Mutations in a minibinder against a chalcone isomerase family protein

Target, a chalcone isomerase family protein from Fastidiosibacteraceae (possibly a single domain): MLKLYRQFLLFALSLFIFCCGHLYANTTSFSKVEKQNPQLVGKILYTYWFWDVYYAALYAPTKDFSWQRSFFLKLTYLRDFSAKSIIEETIEQMASQTPKNNNDDLKKWQNQLQNIFPDIKKNQSLIGYYDGKQRTLFFTGQGRYLGQVDSLAFSKSFFAIWLSDQSENLELSRQLRGLK

Starting binder, 64 residues: NREIRRKLRLLGIPLSMLYEDFGEQMADAREEGEPLEVHREIYDDFMFKKSFLEAELRRVLAMQ

Predicted complex (target, then binder):
């Protein structure tokens, strides 16, 4: 009897948290960006060795990619990944591709991302939005706000993983940016 | 050597995926009652991919 009530209470609390989080997410959600009719610039499939890892899709105000305008990158994962795993790979890529990032900045950003990135299940998405000025905002695939990093250095280094000529896979980076 | 340790860690990811997928494929084939040739194909594919990952591991270790 008590065990059934405890499990029911935990399930009911989970539904309550979900409903409150959903309502809160709608007040700070991605809807304002969606109303600007963002254009698909490019979409790629990232493969590592023998496995498909995620789709990446770049959206911007026009099909011409520019760092001087807002854009967002939507990653749709094809396997489960922990938040820890995603963050560690992100920070490592930022360190490798932007050598001027010092260790203090990388550690600060790692700590900030630990409060932002969720665990991702297969077919779930993570959205990174660059405001065209200095900030990166993160959302779930459904548009619920996850957090932000108010740093131009972070924003440039983070999106450079996919959107620069220093990308580990230049061909995919060019395809994603709508370049030939 | 930090770069060698990085390369070794990055090989752990595909090795883990390989063994996970092999285990799932063999369990599914057993559950579905698939014929022996299906089990052999799963094993052969696993061994093929494993040989590539082991060759890369040997290459990275040889960089020391």
């Amino acid at each position: 009897m008590l065990k059934l009530y405890r499990q029911f209470l935990l399930f009911a609390l989970s539904l309550f948290i979900f409903c409150c989080g959903h309502l809160y997410a709608n007040t700070t959600s991605f809807s304002k960006v969606e109303k600007q009719n963002p254009q698909l610039v490019g979409k790629i499939l990232y493969t590592y060795w023998f496995w498909d890892v995620y789709y990446a899709a770049l959206y911007a105000p026009t099909k011409d990619f520019s760092w001087q305008r807002s854009f967002f990158l939507k990653l749709t994962y094809l396997r489960d990944f922990s938040a820890k795993s995603i963050i560690e790979e992100t920070i490592e890529q930022m360190a490798s591709q932007t050598p001027k990032n010092n260790n203090d900045d990388l550690k600060k950003w790692q700590n900030q991302l630990q409060n932002i990135f969720p665990d991702i299940k297969k077919n779930q998405s993570l959205i990174g939005y660059y405001d065209g000025k200095q900030r990166t905002l993160f959302f779930t695939g459904q548009g619920r706000y996850l957090g932000q990093v108010d740093s131009l250095a972070f924003s440039k280094s983070f999106f450079a993983i996919w959107l620069s000529d220093q990308s580990e896979n230049l061909e995919l980076s060019r395809q994603l940016r709508g370049l030939k | 050597n930090r770069e060698i340790r990085r390369k070794l860690r990055l090989l752990g990811i595909p090795l883990s995926m390989l063994y996970e997928d092999f285990g799932e494929q063999m369990a599914d084939a057993r559950e579905e009652g698939e014929p022996l040739e299906v089990h052999r194909e799963i094993y052969d594919d696993f061994m093929f991919k494993k040989s590539f990952l082991e060759a890369e591991l040997r290459r990275v270790l040889a960089m020391q």

All structures and effects on binding described here are computed predictions, and none has been measured.

1. Met17 to Gln changes a residue in the binder's first helix that lies against target Trp51, Arg79 and Phe81. Binding-wise, the variant is predicted to be impaired. Gln17 no longer touches target Phe81, and the salt bridge from binder Glu20 to target Arg79 disappears. A polar amide probably suits this largely aromatic patch less well. The starting sequence remains the working design.

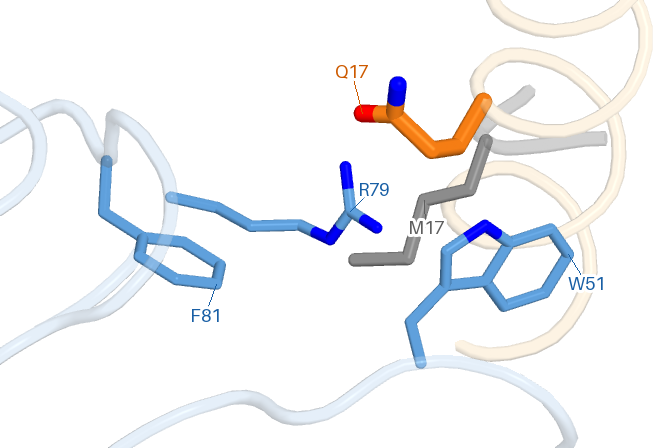
Met17 to Gln beside target Trp51, Arg79 and Phe81, with the old side chain gray, the new one orange and target residues blue. Here and below, any dashes link polar atoms that lie close in one sampled model; the text goes by what most predictions agree on, which may be fewer bonds.

2. Asp21 to Asn neutralizes a first-helix residue that hydrogen-bonds to target Trp51 and forms a salt bridge with target Arg79. Modelled with the target, the variant appears a much weaker binder and is not carried forward. It cannot be placed reliably, but since Asn nearly matches Asp in shape, the missing charge is the likely cause.

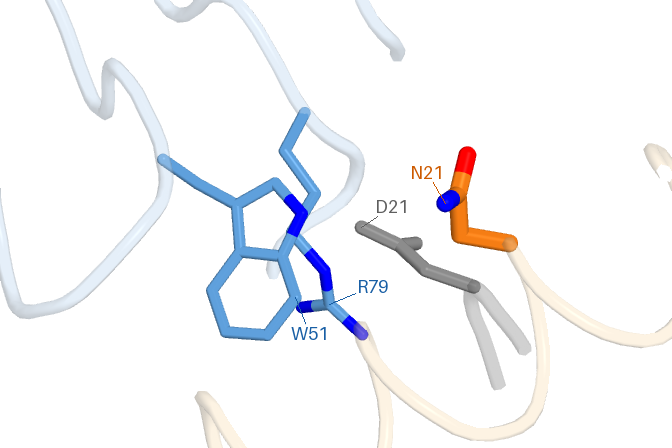
Asp21 to Asn, with target Trp51 and Arg79.

3. Met17 to Glu and Leu18 to His alter neighbors that both touch target Trp51, with Met17 also reaching target Arg79 and Phe81. With these in place, predicted engagement is far worse, and both are discarded. No dependable binding arrangement emerges. Polar groups may cover the target's indole ring poorly, although the two effects cannot be separated.

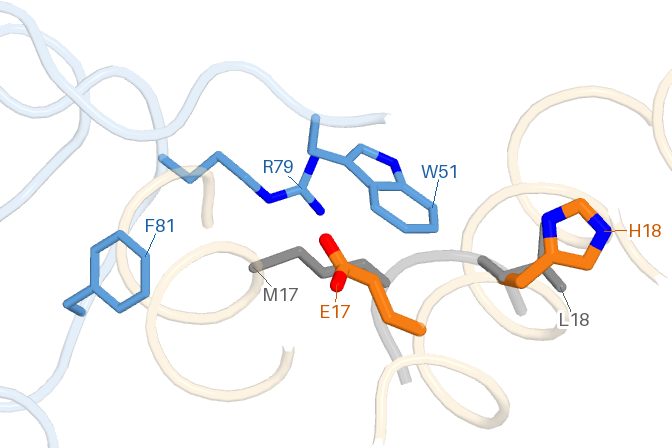
Met17 to Glu and Leu18 to His, overlaid on the earlier pose, with target Trp51, Arg79 and Phe81.

4. Glu3 to Ile replaces a residue near the binder's N-terminus that has no consistent target contact. Next to the working design, the variant is predicted to bind about equally well. Ile3 likewise finds no partner, which probably explains the tolerance. Glu3 stays.

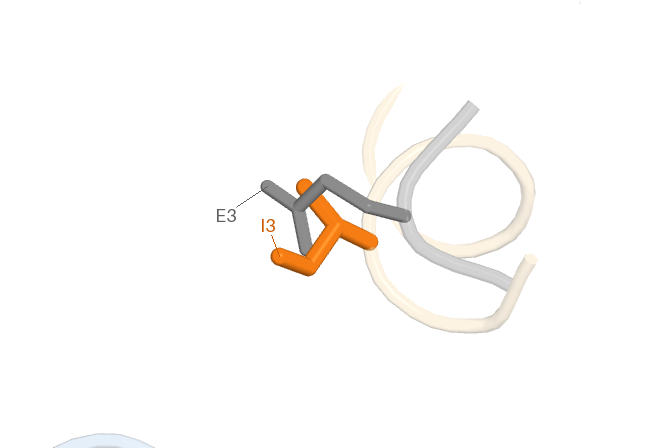
Glu3 to Ile, with no target residue near enough to draw.

5. Leu10 to Ile and Asp21 to Arg affect a backbone hydrogen bond to target Tyr48 and the polar links to target Trp51 and Arg79, respectively. Predicted binding is severely impaired, leaving the pose uncertain, and neither is kept. Arg21 would bring a positive charge toward target Arg79, a plausible liability; the effect of Ile10 is unresolved.

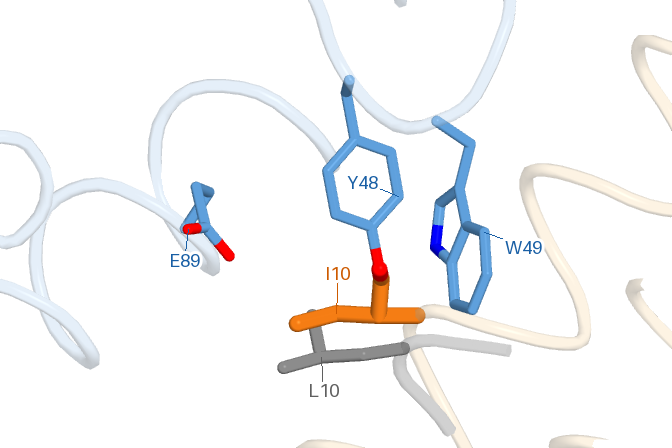
Leu10 to Ile, with target Tyr48, Trp49 and Glu89.

6. Leu18 to Trp enlarges a side chain resting on target Trp51. In the modelled complex, this variant seems a far weaker binder and is dropped. Its position on the target is ill-defined. There may be too little room for a second indole so close to the target's own.

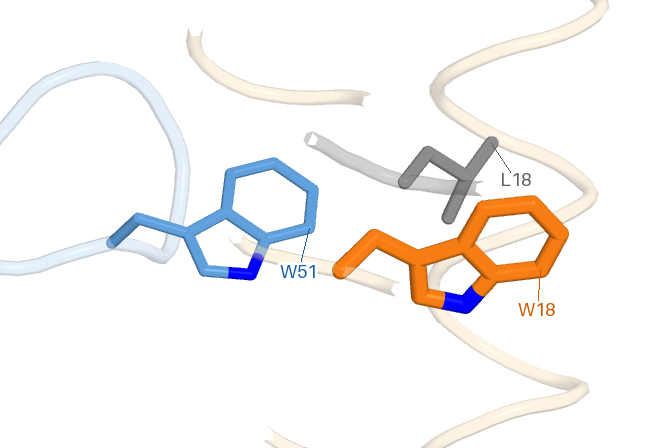
Leu18 to Trp, with target Trp51.

7. Pro14 to Lys and Leu18 to Val change two first-helix residues that touch target Trp51, with Pro14 also meeting target Tyr48 and Trp49. With both in place, the target is predicted to be engaged less well, so neither is retained. No trustworthy pose is obtained. A long, charged lysine may fit badly among the aromatic rings, and β-branched valine is a poor helix former; either could contribute.

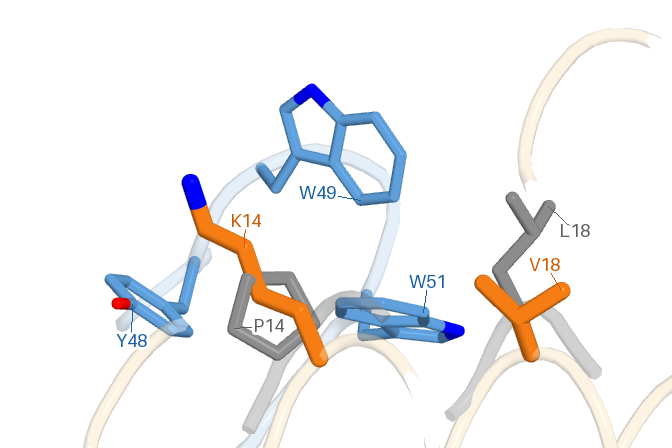
Pro14 to Lys and Leu18 to Val, with target Tyr48, Trp49 and Trp51.

8. Met17 to Leu and Asp21 to Val put branched hydrocarbons at two positions facing target Trp51 and Arg79. Compared with the working design, the variant is expected to bind much worse and is set aside. It has no well-defined placement. Val21 can form neither of aspartate's side-chain bonds, and Leu17 may lack methionine's reach.

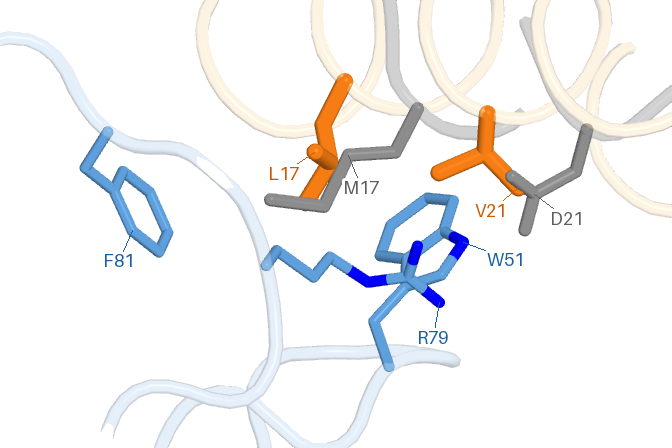
Met17 to Leu and Asp21 to Val, with target Trp51, Arg79 and Phe81.

9. Leu10 to Asn and Asp21 to Phe again alter the residues hydrogen-bonded to target Tyr48 and Trp51, respectively. Binding is predicted to be impaired, with no reliable pose, and the working design stands. Phe21 offers no charge to pair with target Arg79, consistent with the other replacements there, but Asn10 may share responsibility.

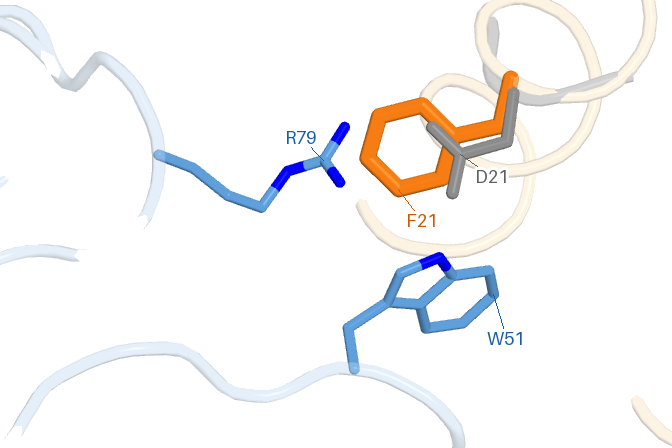
Asp21 to Phe, overlaid on the earlier pose, with target Trp51 and Arg79.

10. Lys49 to Glu reverses a charge in the binder's second helix, where the lysine lies against target Phe50. As modelled, the variant looks a much weaker binder and is rejected. Its docking is uncertain. Lysine's long chain and positive tip can both favor an aromatic face, whereas a shorter, negative side chain probably does not.

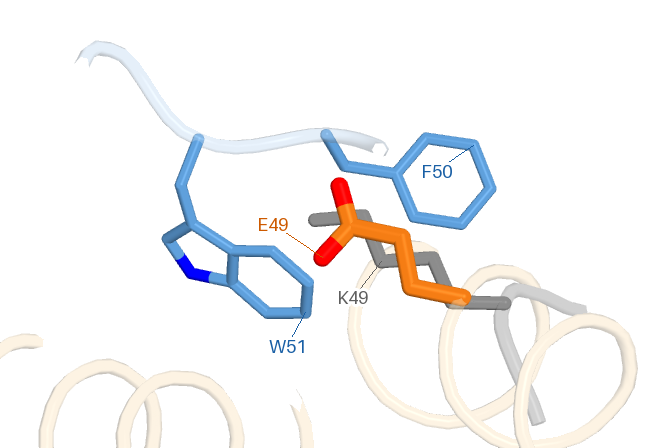
Lys49 to Glu, with target Phe50 and Trp51.

11. Met17 to Trp and Glu32 to Arg combine a change facing target Trp51, Arg79 and Phe81 with one outside the interface. With these in place, predicted engagement is far better, and the variant becomes the working design. Trp17 keeps methionine's partners and adds target Val53, while Arg32 makes no lasting contact. Elsewhere, binder Arg6 pairs with target Glu89, binder Phe48 and Leu53 reach target Phe50 and Trp51 respectively, and binder Ile13 leaves target Tyr48. The broad indole plausibly fills the patch better, though this variant does not separate the mutations.

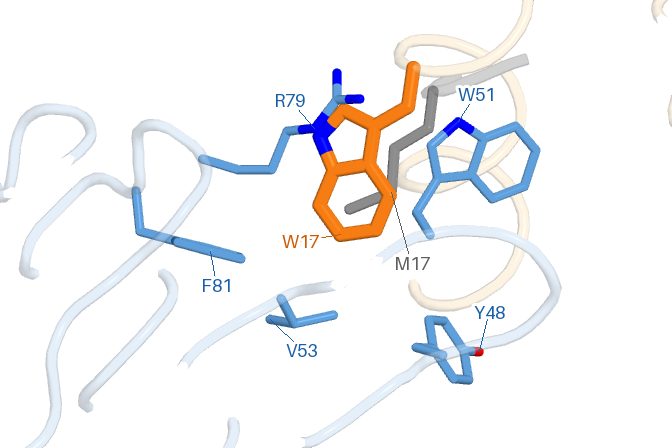
Met17 to Trp, with target Tyr48, Trp51, Val53, Arg79 and Phe81.

12. Leu18 to Trp and Glu20 to Ala modify a contact with target Trp51 and a salt bridge to target Arg79, respectively. Against the working design, the variant is predicted to bind far worse and is abandoned. Trp18 still touches target Trp51, but Ala20 loses hold of the target. New contacts from binder Leu10 to target Tyr48 and binder Phe52 to target Trp49 do not compensate. Crowding and the lost ion pair may both matter.

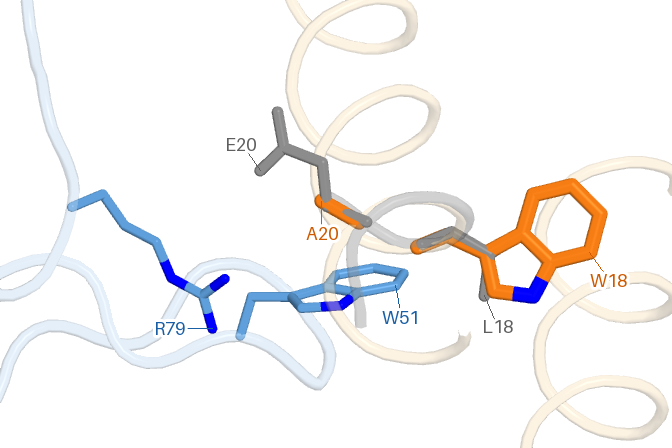
Leu18 to Trp and Glu20 to Ala, with target Trp51 and Arg79.

13. Trp17 to Leu shrinks the side chain spanning target Trp51, Val53, Arg79 and Phe81. Predicted binding is greatly impaired, and Trp17 stays. The variant settles into no convincing pose despite retaining Arg32. This suggests that position 17 needs size or aromatic character, and that hydrophobicity alone is insufficient.

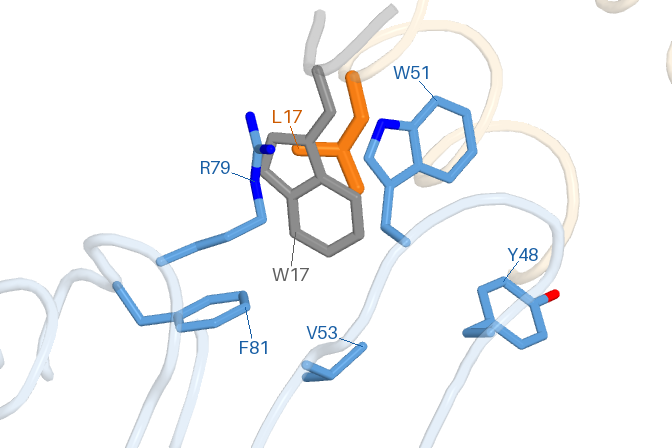
Trp17 to Leu, with target Tyr48, Trp51, Val53, Arg79 and Phe81.

14. Ile13 to Glu and Leu53 to Asp introduce acids at a position now clear of the target and at a second-helix position touching target Trp49 and Trp51. The modelled variant appears a far weaker binder and is not adopted. Its orientation is unresolved. Burying Asp53 against tryptophans would probably be costly, although Glu13 cannot be excluded as a cause.

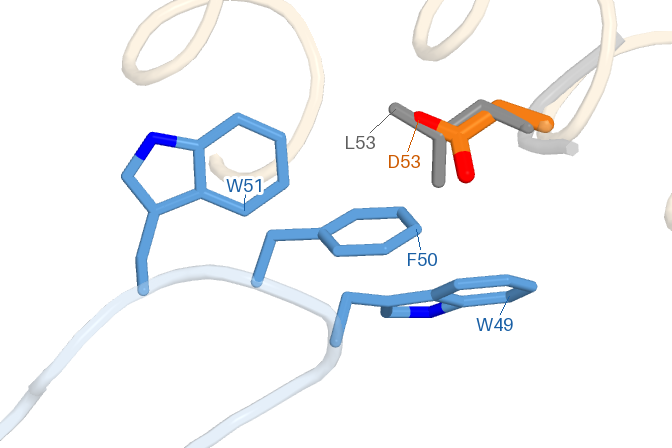
Leu53 to Asp, overlaid on the earlier pose, with target Trp49, Phe50 and Trp51.

15. Pro14 to Ala changes the first-helix residue nestled among target Tyr48, Trp49 and Trp51. With Ala14 in place, the target is predicted to be engaged better, and this becomes the working design. Ala14 retains the tryptophan contacts but leaves target Tyr48, which binder Leu10 now leans against instead of hydrogen-bonding to it. Binder Arg2 reaches target Ala95, and binder Phe52 meets target Trp49. Alanine may regularize the helix while staying compact enough for the site.

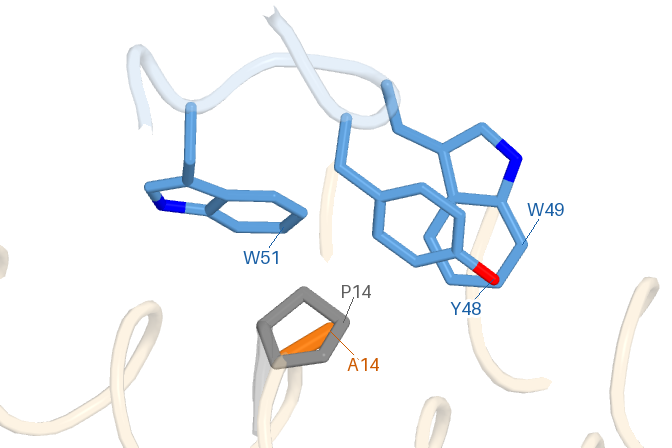
Pro14 to Ala, with target Tyr48, Trp49 and Trp51.

16. Gln25 to Met alters a first-helix residue with no persistent target partner. Beside the working design, the variant is expected to bind about as well. Met25 also stays off the interface, so its hydrophobicity presumably goes unused. Gln25 is retained.

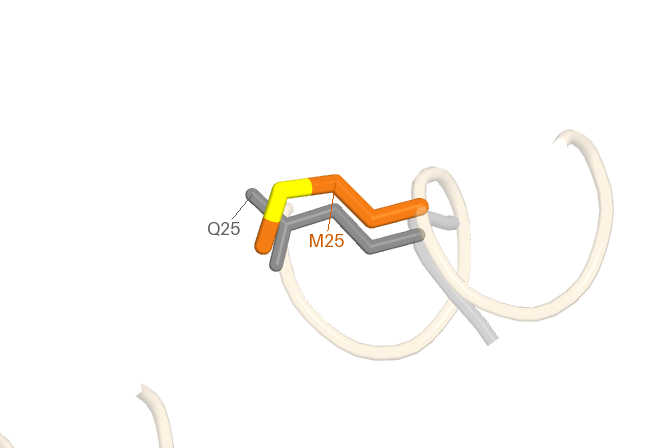
Gln25 to Met, with no target residue close enough to show.

17. Glu24 to Arg reverses the charge of the adjacent residue, which also lacks a regular target contact. Binding-wise, the prediction is essentially unchanged. Arg24 gains no partner and is probably too distant for its charge to matter. Glu24 stays.

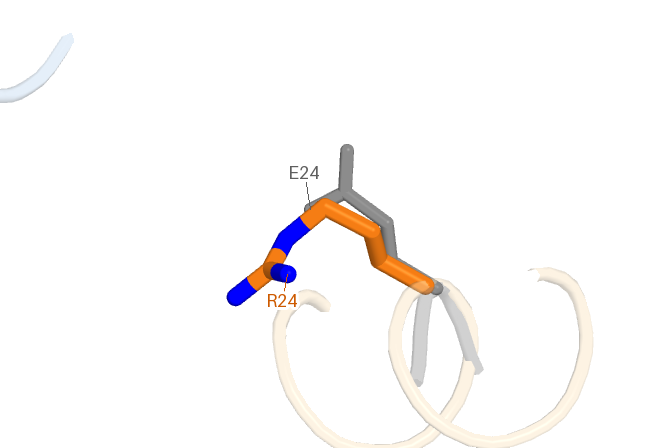
Glu24 to Arg, with no target residue within drawing range.

18. Leu18 to Ala and Phe52 to Lys change a first-helix contact with target Trp51 and a second-helix contact with target Trp49 and Phe50. Modelled in complex, the variant seems a stronger binder, and both mutations are kept. Ala18 still touches target Trp51, while Lys52 keeps only target Phe50. Binder Ala14 shifts from target Trp49 to Tyr48, binder Leu10 gains target Glu89, and binder Glu3 approaches the like-charged target Glu168. Ala18 may allow closer seating and Lys52 may suit the phenyl ring, but neither is tested alone.

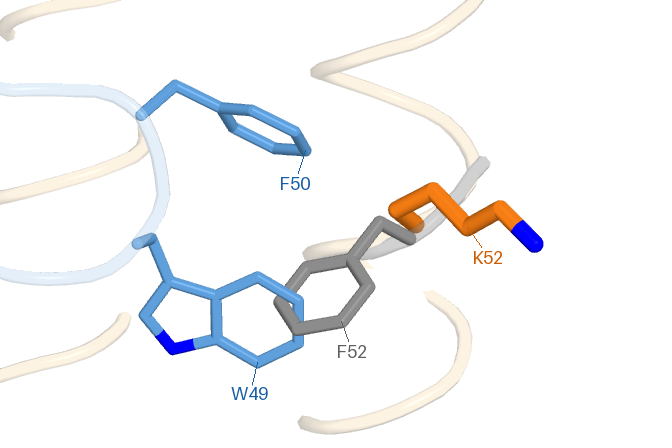
Phe52 to Lys, with target Trp49 and Phe50.

Variant 18 is the best overall, with far better predicted binding than the start and a confidently modelled interface. It carries Pro14 to Ala, Met17 to Trp, Leu18 to Ala, Glu32 to Arg and Phe52 to Lys.

Final binder: NREIRRKLRLLGIALSWAYEDFGEQMADARERGEPLEVHREIYDDFMFKKSKLEAELRRVLAMQ

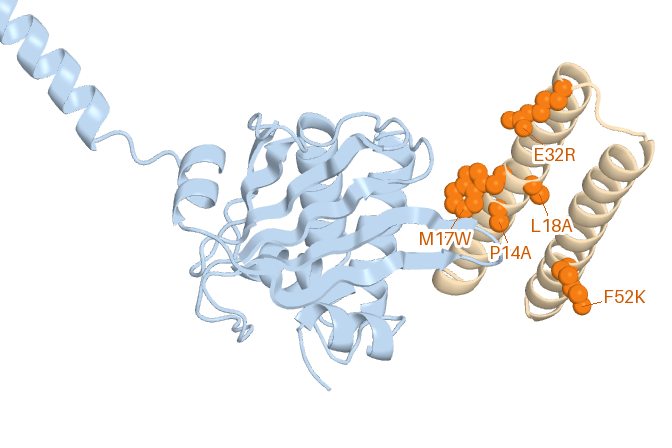
The final complex, with the target pale blue, the binder pale orange and side chains differing from the start as orange spheres.

The predictions favor a binder that surrounds the target's aromatic stretch from Tyr48 to Trp51 and presents acids to target Arg79. In the first helix, this means a large aromatic at position 17, small residues at 14 and, less certainly, 18, and Asp21, with Glu20 as a supporting partner. In the second helix, they favor Lys49 against target Phe50 and probably a nonpolar residue at 53 against target Trp49 and Trp51. Binder Arg2, Arg6 and Arg9 complement an acidic surface formed by target Glu89, Glu92 and Glu168, though their importance is untested.

The predictions disfavor losing the charge at binder position 21, leucine or polar residues at 17, tryptophan at 18, and acids facing the aromatic rings from the second helix. The substitutions tried at binder positions 3, 24 and 25 make little predicted difference.